The target was a TonB C-terminal domain-containing protein from Bacteroidales.

Target sequence: MVVEVLNVVEDNVNLEQQDILSSEDNLKSAQNLTYAPPVAIEEEEESEQQIFTVVEKMPEFPGGQAALLKFLATSIKYPVIAQENGIQGRVTVSFVVNKDGSVVDAEVVRGVDPSLDKEALRVVGIMPKWSPGEQRGKPVRVKYTVPVTFRLQ

Starting binder sequence: SEEEEEEELMFYYQAMAQAFEEKGLDIEEFRGMDPKEQREYLKKQFPDDPDLLDIFLEYLDMLEEQ

In silico complex, binder last:
């Protein structure tokens, strides 16, 4: 679409070609808050809202994967109702790690039981800030998925 | 399901591998130990983190139930 060409004109020559190949960054947000400087600034504003799923450097929980696993295991409070009914399983929770490392938009993408799902969301909701994911050396918003495991015994 | 178990096991493995790297431990050497040796090794190497130790011992238990 012509919108893609317009973004090429607005950007630094070398980076504009890559931005065009990433049509989502250009196509949906042709409108700008300020149109007078037509180039690179507008494309970075579009990238501010974009959520990635796979990036060159994935977001990292403070202390890494081991600390994340420890946090999940030690923060879970097994719902009494699920424990009494022998309900176990893995709740898969997705969330967004923002450019500043904050965790937002937590949602259950694969549930087991309402009580376990609620507890998994609570635990994700109390996470500290992460190290943000990076693409081309810049922090980006990344959708991250964790298994929150509920096991008896 | 098998996919969910594999994802969970991978999650534990990644955590263990990172903890080993941070302490300068050789995870391939660990993987070559028998199960009793592995448990004693973990207890020796992680004495100051009982929560993490318990998590890794549980991981070994899950592997043995396969």

All the structures and binding effects described here were predicted by computer, and none was measured in a laboratory.

Trial 1 introduced A15V and M16L into the binder's first helix, and predicted binding was weaker. A15 had sat against the target helix at Q65, A66 and L69, while M16 had no consistent partner. The model could not place the variant reliably. A branched valine may have crowded the alanine's space, but the starting design remained the incumbent either way.

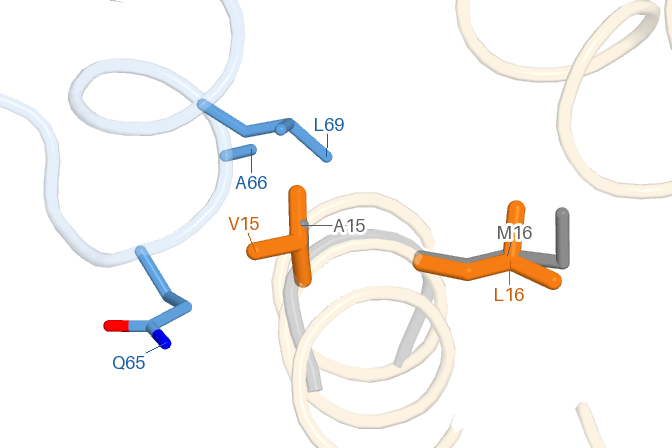
A15V and M16L are overlaid on the earlier pose near target Q65, A66 and L69, with old side chains gray, new ones orange and target residues blue. Each close-up shows one of several predicted models, with close polar atoms joined by dashes; the discussion ignores those that don't recur across predictions.

Trial 2 combined E7L, E8V and A15V, and it scored below the incumbent. Both glutamates had formed salt bridges with target R90, and E8 had also hydrogen-bonded to T149. Hydrocarbon side chains could do neither. With no dependable pose, those losses could not be separated from the effect of V15.

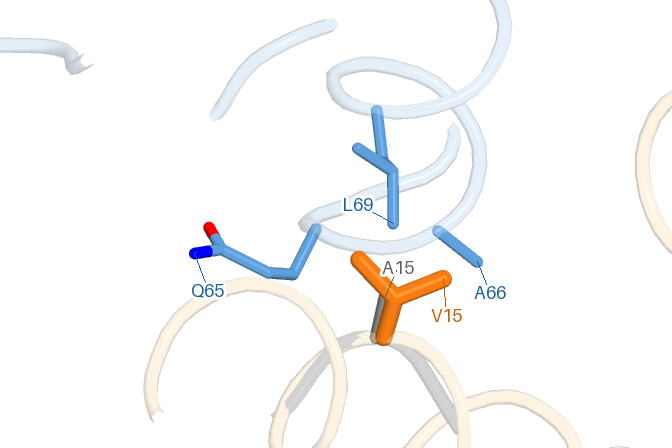
A15V is set onto the earlier pose beside target Q65, A66 and L69.

With E8Q and D49W in trial 3, computed binding went down. Each mutation removed a charge that had paired with the target, E8 with R90 and the loop residue D49 with K70. Either loss might have mattered, but the variant's placement was uncertain.

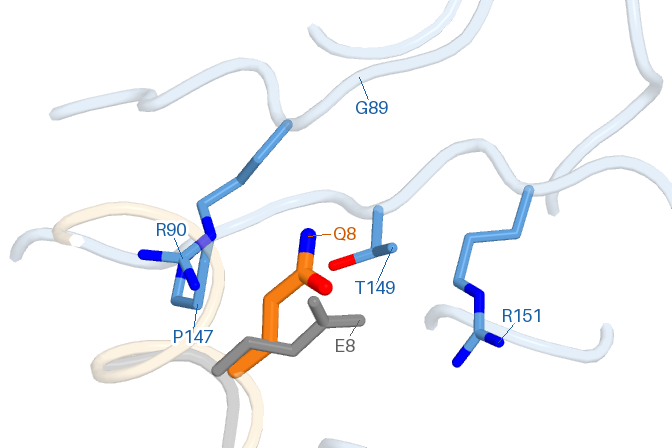
E8Q is overlaid on the earlier pose with target G89, R90, P147, T149 and R151.

Trial 4, carrying Q18K, A19L and M62P, came out behind in the prediction and gave no trustworthy pose. Binder Q18 had hydrogen-bonded to the backbone of target G63, Q65 and A66, where the target helix began. Such helix starts generally disfavor positive charges like lysine's. A19 and M62 had only grazed the target, although proline could have disrupted the binder's fourth helix.

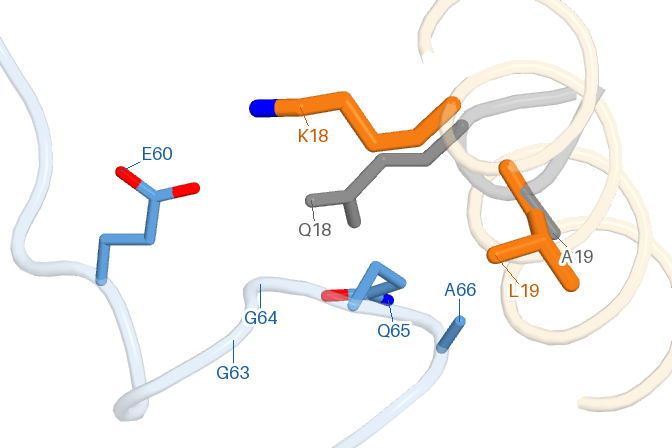
Q18K and A19L are placed on the earlier pose near target E60 and G63 through A66.

Trial 5 made E5D, E8L and Q18E, and predicted binding was stronger. L8 gave up the salt bridge to target R90 and the hydrogen bond to T149, lying instead against R90 and the nonpolar ring of P147. E18 kept backbone hydrogen bonds to Q65 and A66. Its negative charge plausibly suited the helix start, despite the like charge of target E60 nearby. D5, like E5, only brushed R90. No mutation could be credited alone, and all three entered the new incumbent.

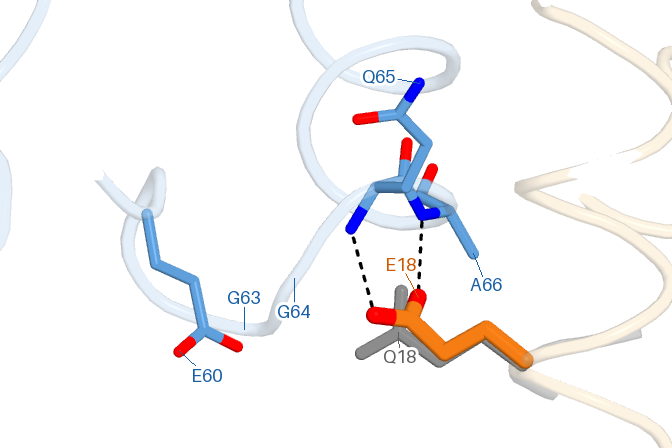
Q18E is shown with target E60, G63, G64, Q65 and A66.

E4Y and E58D followed in trial 6, and computed binding went up. Y4 lost the glutamate's salt bridges to target R90 and R110 and made only glancing contact with R90. In the fourth helix, the shorter D58 kept the salt bridge to R151, while binder M62 settled against R90. These contacts did not clearly explain the gain. Both mutations were carried forward.

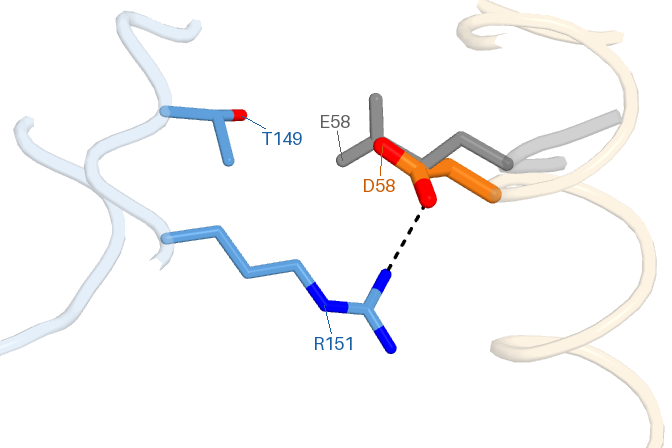
E58D appears beside target T149 and R151.

Trial 7 brought E2T, D5N and E18N, and the variant was far less likely to bind, by the model. E2 had been marginal, but D5 had by then formed a salt bridge with target R110, and E18 had capped the target helix. No reliable pose emerged. Neutralizing D5 or shortening the reach of residue 18 could each have been costly.

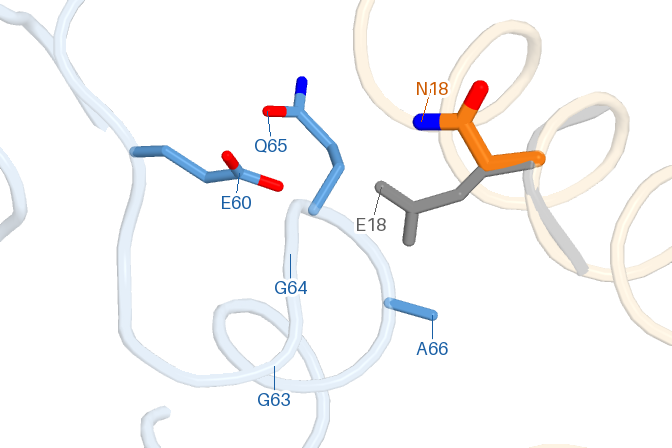
E18N is laid over the earlier pose near target E60 and G63 through A66.

In trial 8, L8Y and Y12L scored far below the incumbent. Y8 retained the contacts with target R90 and P147 and gained a hydrogen bond to T149. L12 still met L69 but lacked the hydroxyl with which Y12 had bonded to T149. Binder F11 also left V146, and M62 left R90. Moving the tyrosine one helical turn apparently preserved a hydrogen bond at the expense of the surrounding fit.

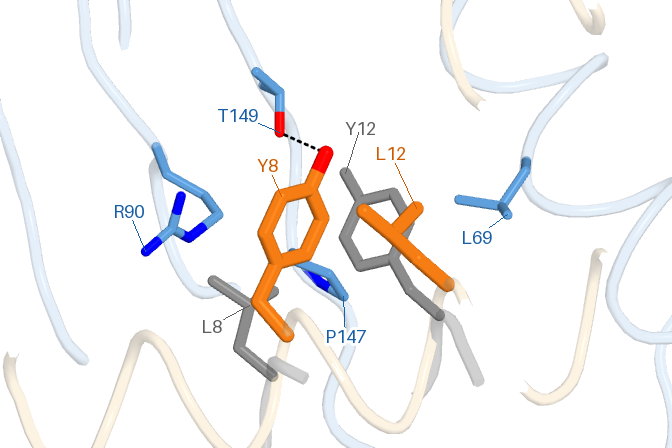
L8Y and Y12L are drawn with target L69, R90, P147 and T149.

Predicted binding was much weaker with A15Y and E65I in trial 9, and the pose was uncertain. Binder E65 had lacked a regular contact, whereas A15 had fitted closely against target Q65, A66 and L69. A tyrosine ring was probably too large for that space.

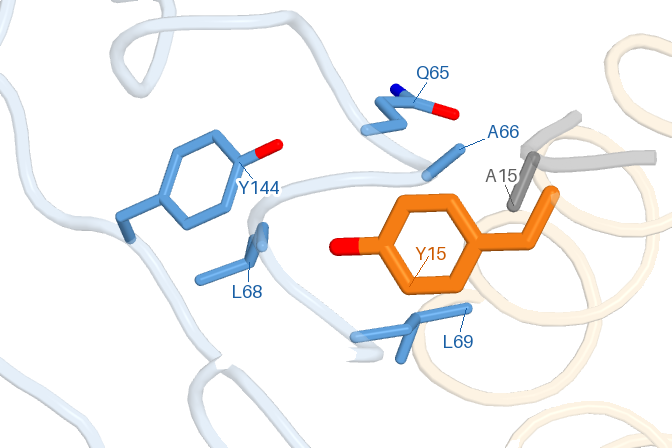
A15Y is shown among target Q65, A66, L68, L69 and Y144.

Trial 10 joined E2K, A15R, D58S and E65D, and it came out far behind in the prediction. Arginine put a long, charged chain in the alanine's close-fitting site, and serine removed the charge that had paired with target R151. These seemed likelier causes than the changes at peripheral binder positions 2 and 65, though the model found no convincing placement.

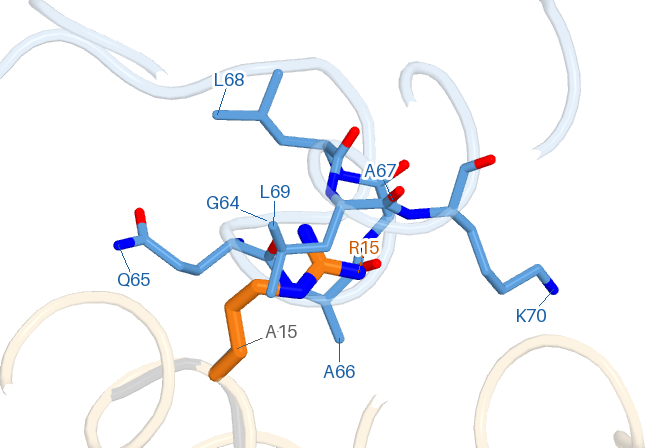
A15R is superimposed on the earlier pose along target G64 through K70.

Computed binding fell sharply in trial 11, with D49M and D61N. D49 had lain against target K70 in a salt bridge, and D61 had been at the fringe of R151. The variant could not be placed with confidence. As with D49W, losing the partner for K70 was a plausible cause, but neither trial isolated it.

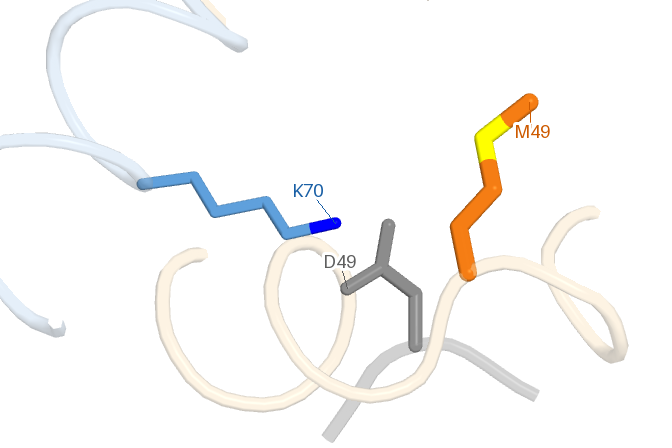
D49M appears next to target K70.

Y12K and M62F, in trial 12, scored far below the incumbent. Y12 had offered a ring to target L69 and a hydroxyl to T149, and M62 had rested on R90. Lysine replaced the ring with a positive charge near an arginine-rich surface, and phenylalanine was stiffer than methionine. Without a credible pose, either remained suspect.

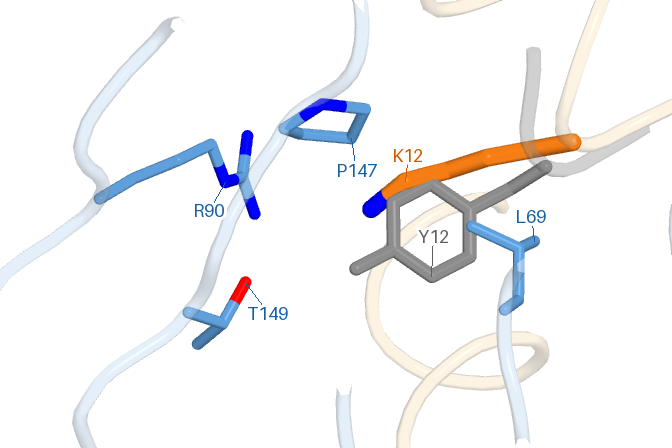
Y12K is drawn with target L69, R90, P147 and T149.

Trial 13 made E2D, L8I, A15K and D58F, leaving the binder much less likely to bind, by the model. E2 had hardly engaged the target, but isoleucine reshaped the side chain against P147, lysine enlarged position 15, and phenylalanine could not form a salt bridge with R151. The unresolved pose left their shares unknown.

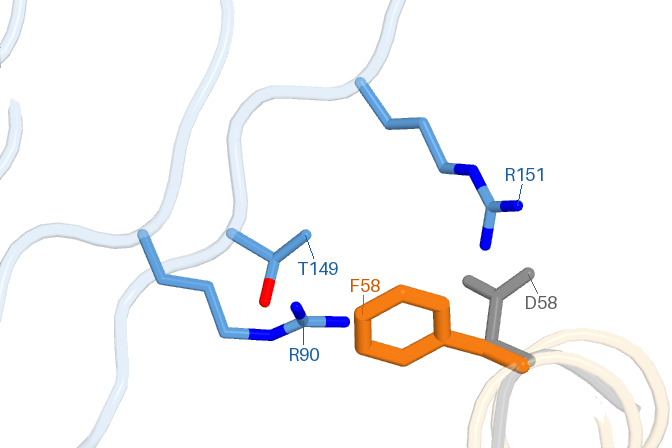
D58F is overlaid on the earlier pose near target R90, T149 and R151.

Trial 14 introduced F11V, M16L, A19V and K43R, and predicted binding was much stronger. F11 had reached target Q65, L68, L69, Y144, V146 and P147, whereas V11 touched only L69. Yet binder Y4 now lay against T92 and V109, L8 shifted from R90 to T92, and E18 was no longer close to target E60. Removing the bulky ring may have let the first helix settle onto the target's strands. V19 only skimmed A66, and L16 and R43 had no consistent contacts, but F11V was not tested alone. All four passed into the new incumbent, and this tolerance of M16L pointed to A15V as the likelier problem in trial 1.

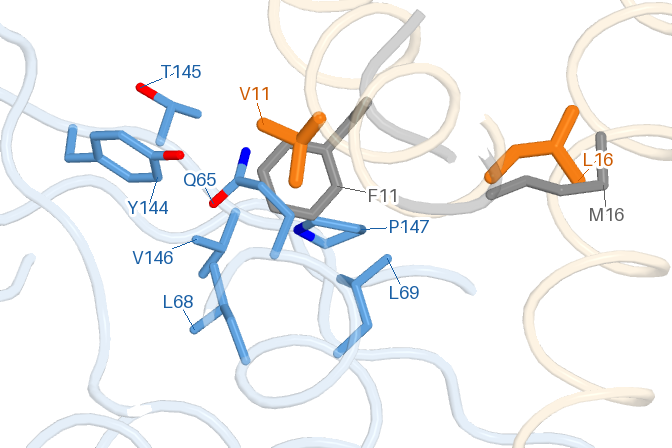
F11V and M16L are shown with target Q65, L68, L69 and Y144 through P147.

With L8M, V11L, E18Y and I55F in trial 15, computed binding dropped steeply. L8 had nestled among target T92, T145, V146 and P147, V11 against L69, and I55 against L69, K70 and A73. Longer or bulkier replacements may have overfilled these sites, while Y18 lacked the carboxylate that had capped the helix. The model offered no firm pose to decide among them.

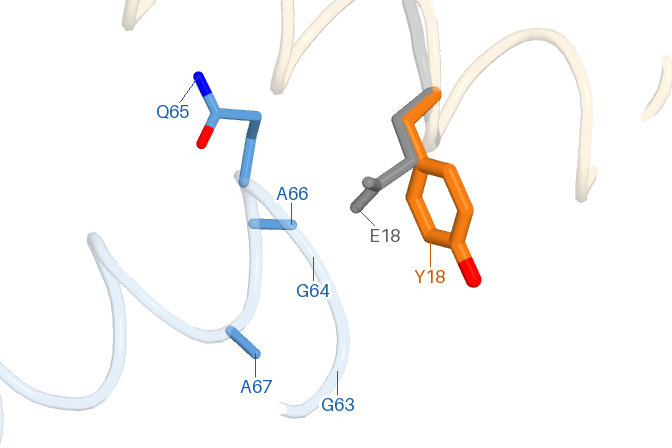
E18Y is set onto the earlier pose beside target G63 through A67.

Trial 16 paired Y12W with E18M and came out far behind in the prediction. W12 kept target P147 but lost L69 and the tyrosine's hydrogen bonds to R90 and T149. M18 still touched Q65 but no longer bonded to the backbone. The binder shifted, gaining some nonpolar contacts while Y4 left T92 and V109 and D5 left R110. The lost hydrogen bonds had probably helped hold the helix in register.

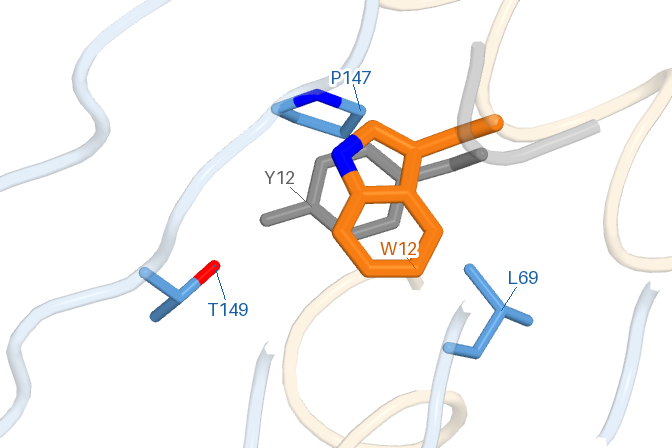
Y12W is shown near target L69, P147 and T149, with the old binder laid onto the new pose.

The best design overall came from trial 14 and carried E4Y, E5D, E8L, F11V, M16L, Q18E, A19V, K43R and E58D. It had a confidently modelled interface and far stronger predicted binding than the start.

Final binder sequence: SEEYDEELLMVYYQALAEVFEEKGLDIEEFRGMDPKEQREYLRKQFPDDPDLLDIFLDYLDMLEEQ

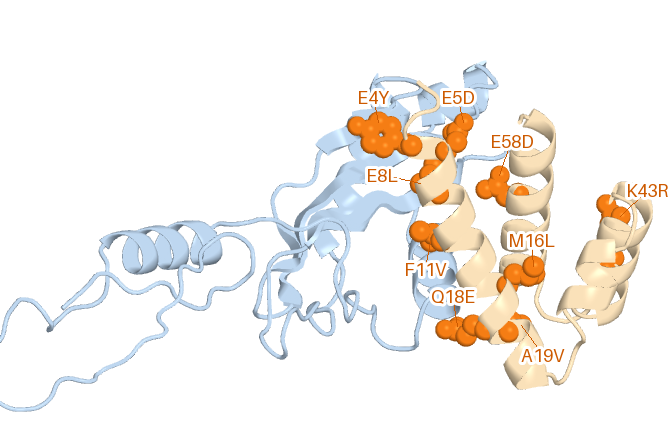
The final complex shows the target in pale blue, the binder in pale orange and side chains that differ from the start as orange spheres.

Because mutations always came in groups, the preferences at single positions were inferences. The predictions favored a closely fitted nonpolar center: binder Y4 on target T92 and V109, L8 on T92 and T145 through P147, a compact V11 on L69, a tiny A15 against the helix start, and I55 along L69, K70 and A73. They favored hydrogen-bonding groups alongside it, with Y12 reaching R90 and T149, Q14 meeting Q65, and E18 capping the target helix. Around the rim they favored acids facing the target's positive charges: D5 at R110, D49 at K70, and D58, D61 and binder E65 at R90 or R151. The changes to avoid, by the model, were enlarging position 15, adding bulk at 11, replacing L8, Y12 or E18, and removing the negative charge at 5, 49 or 58.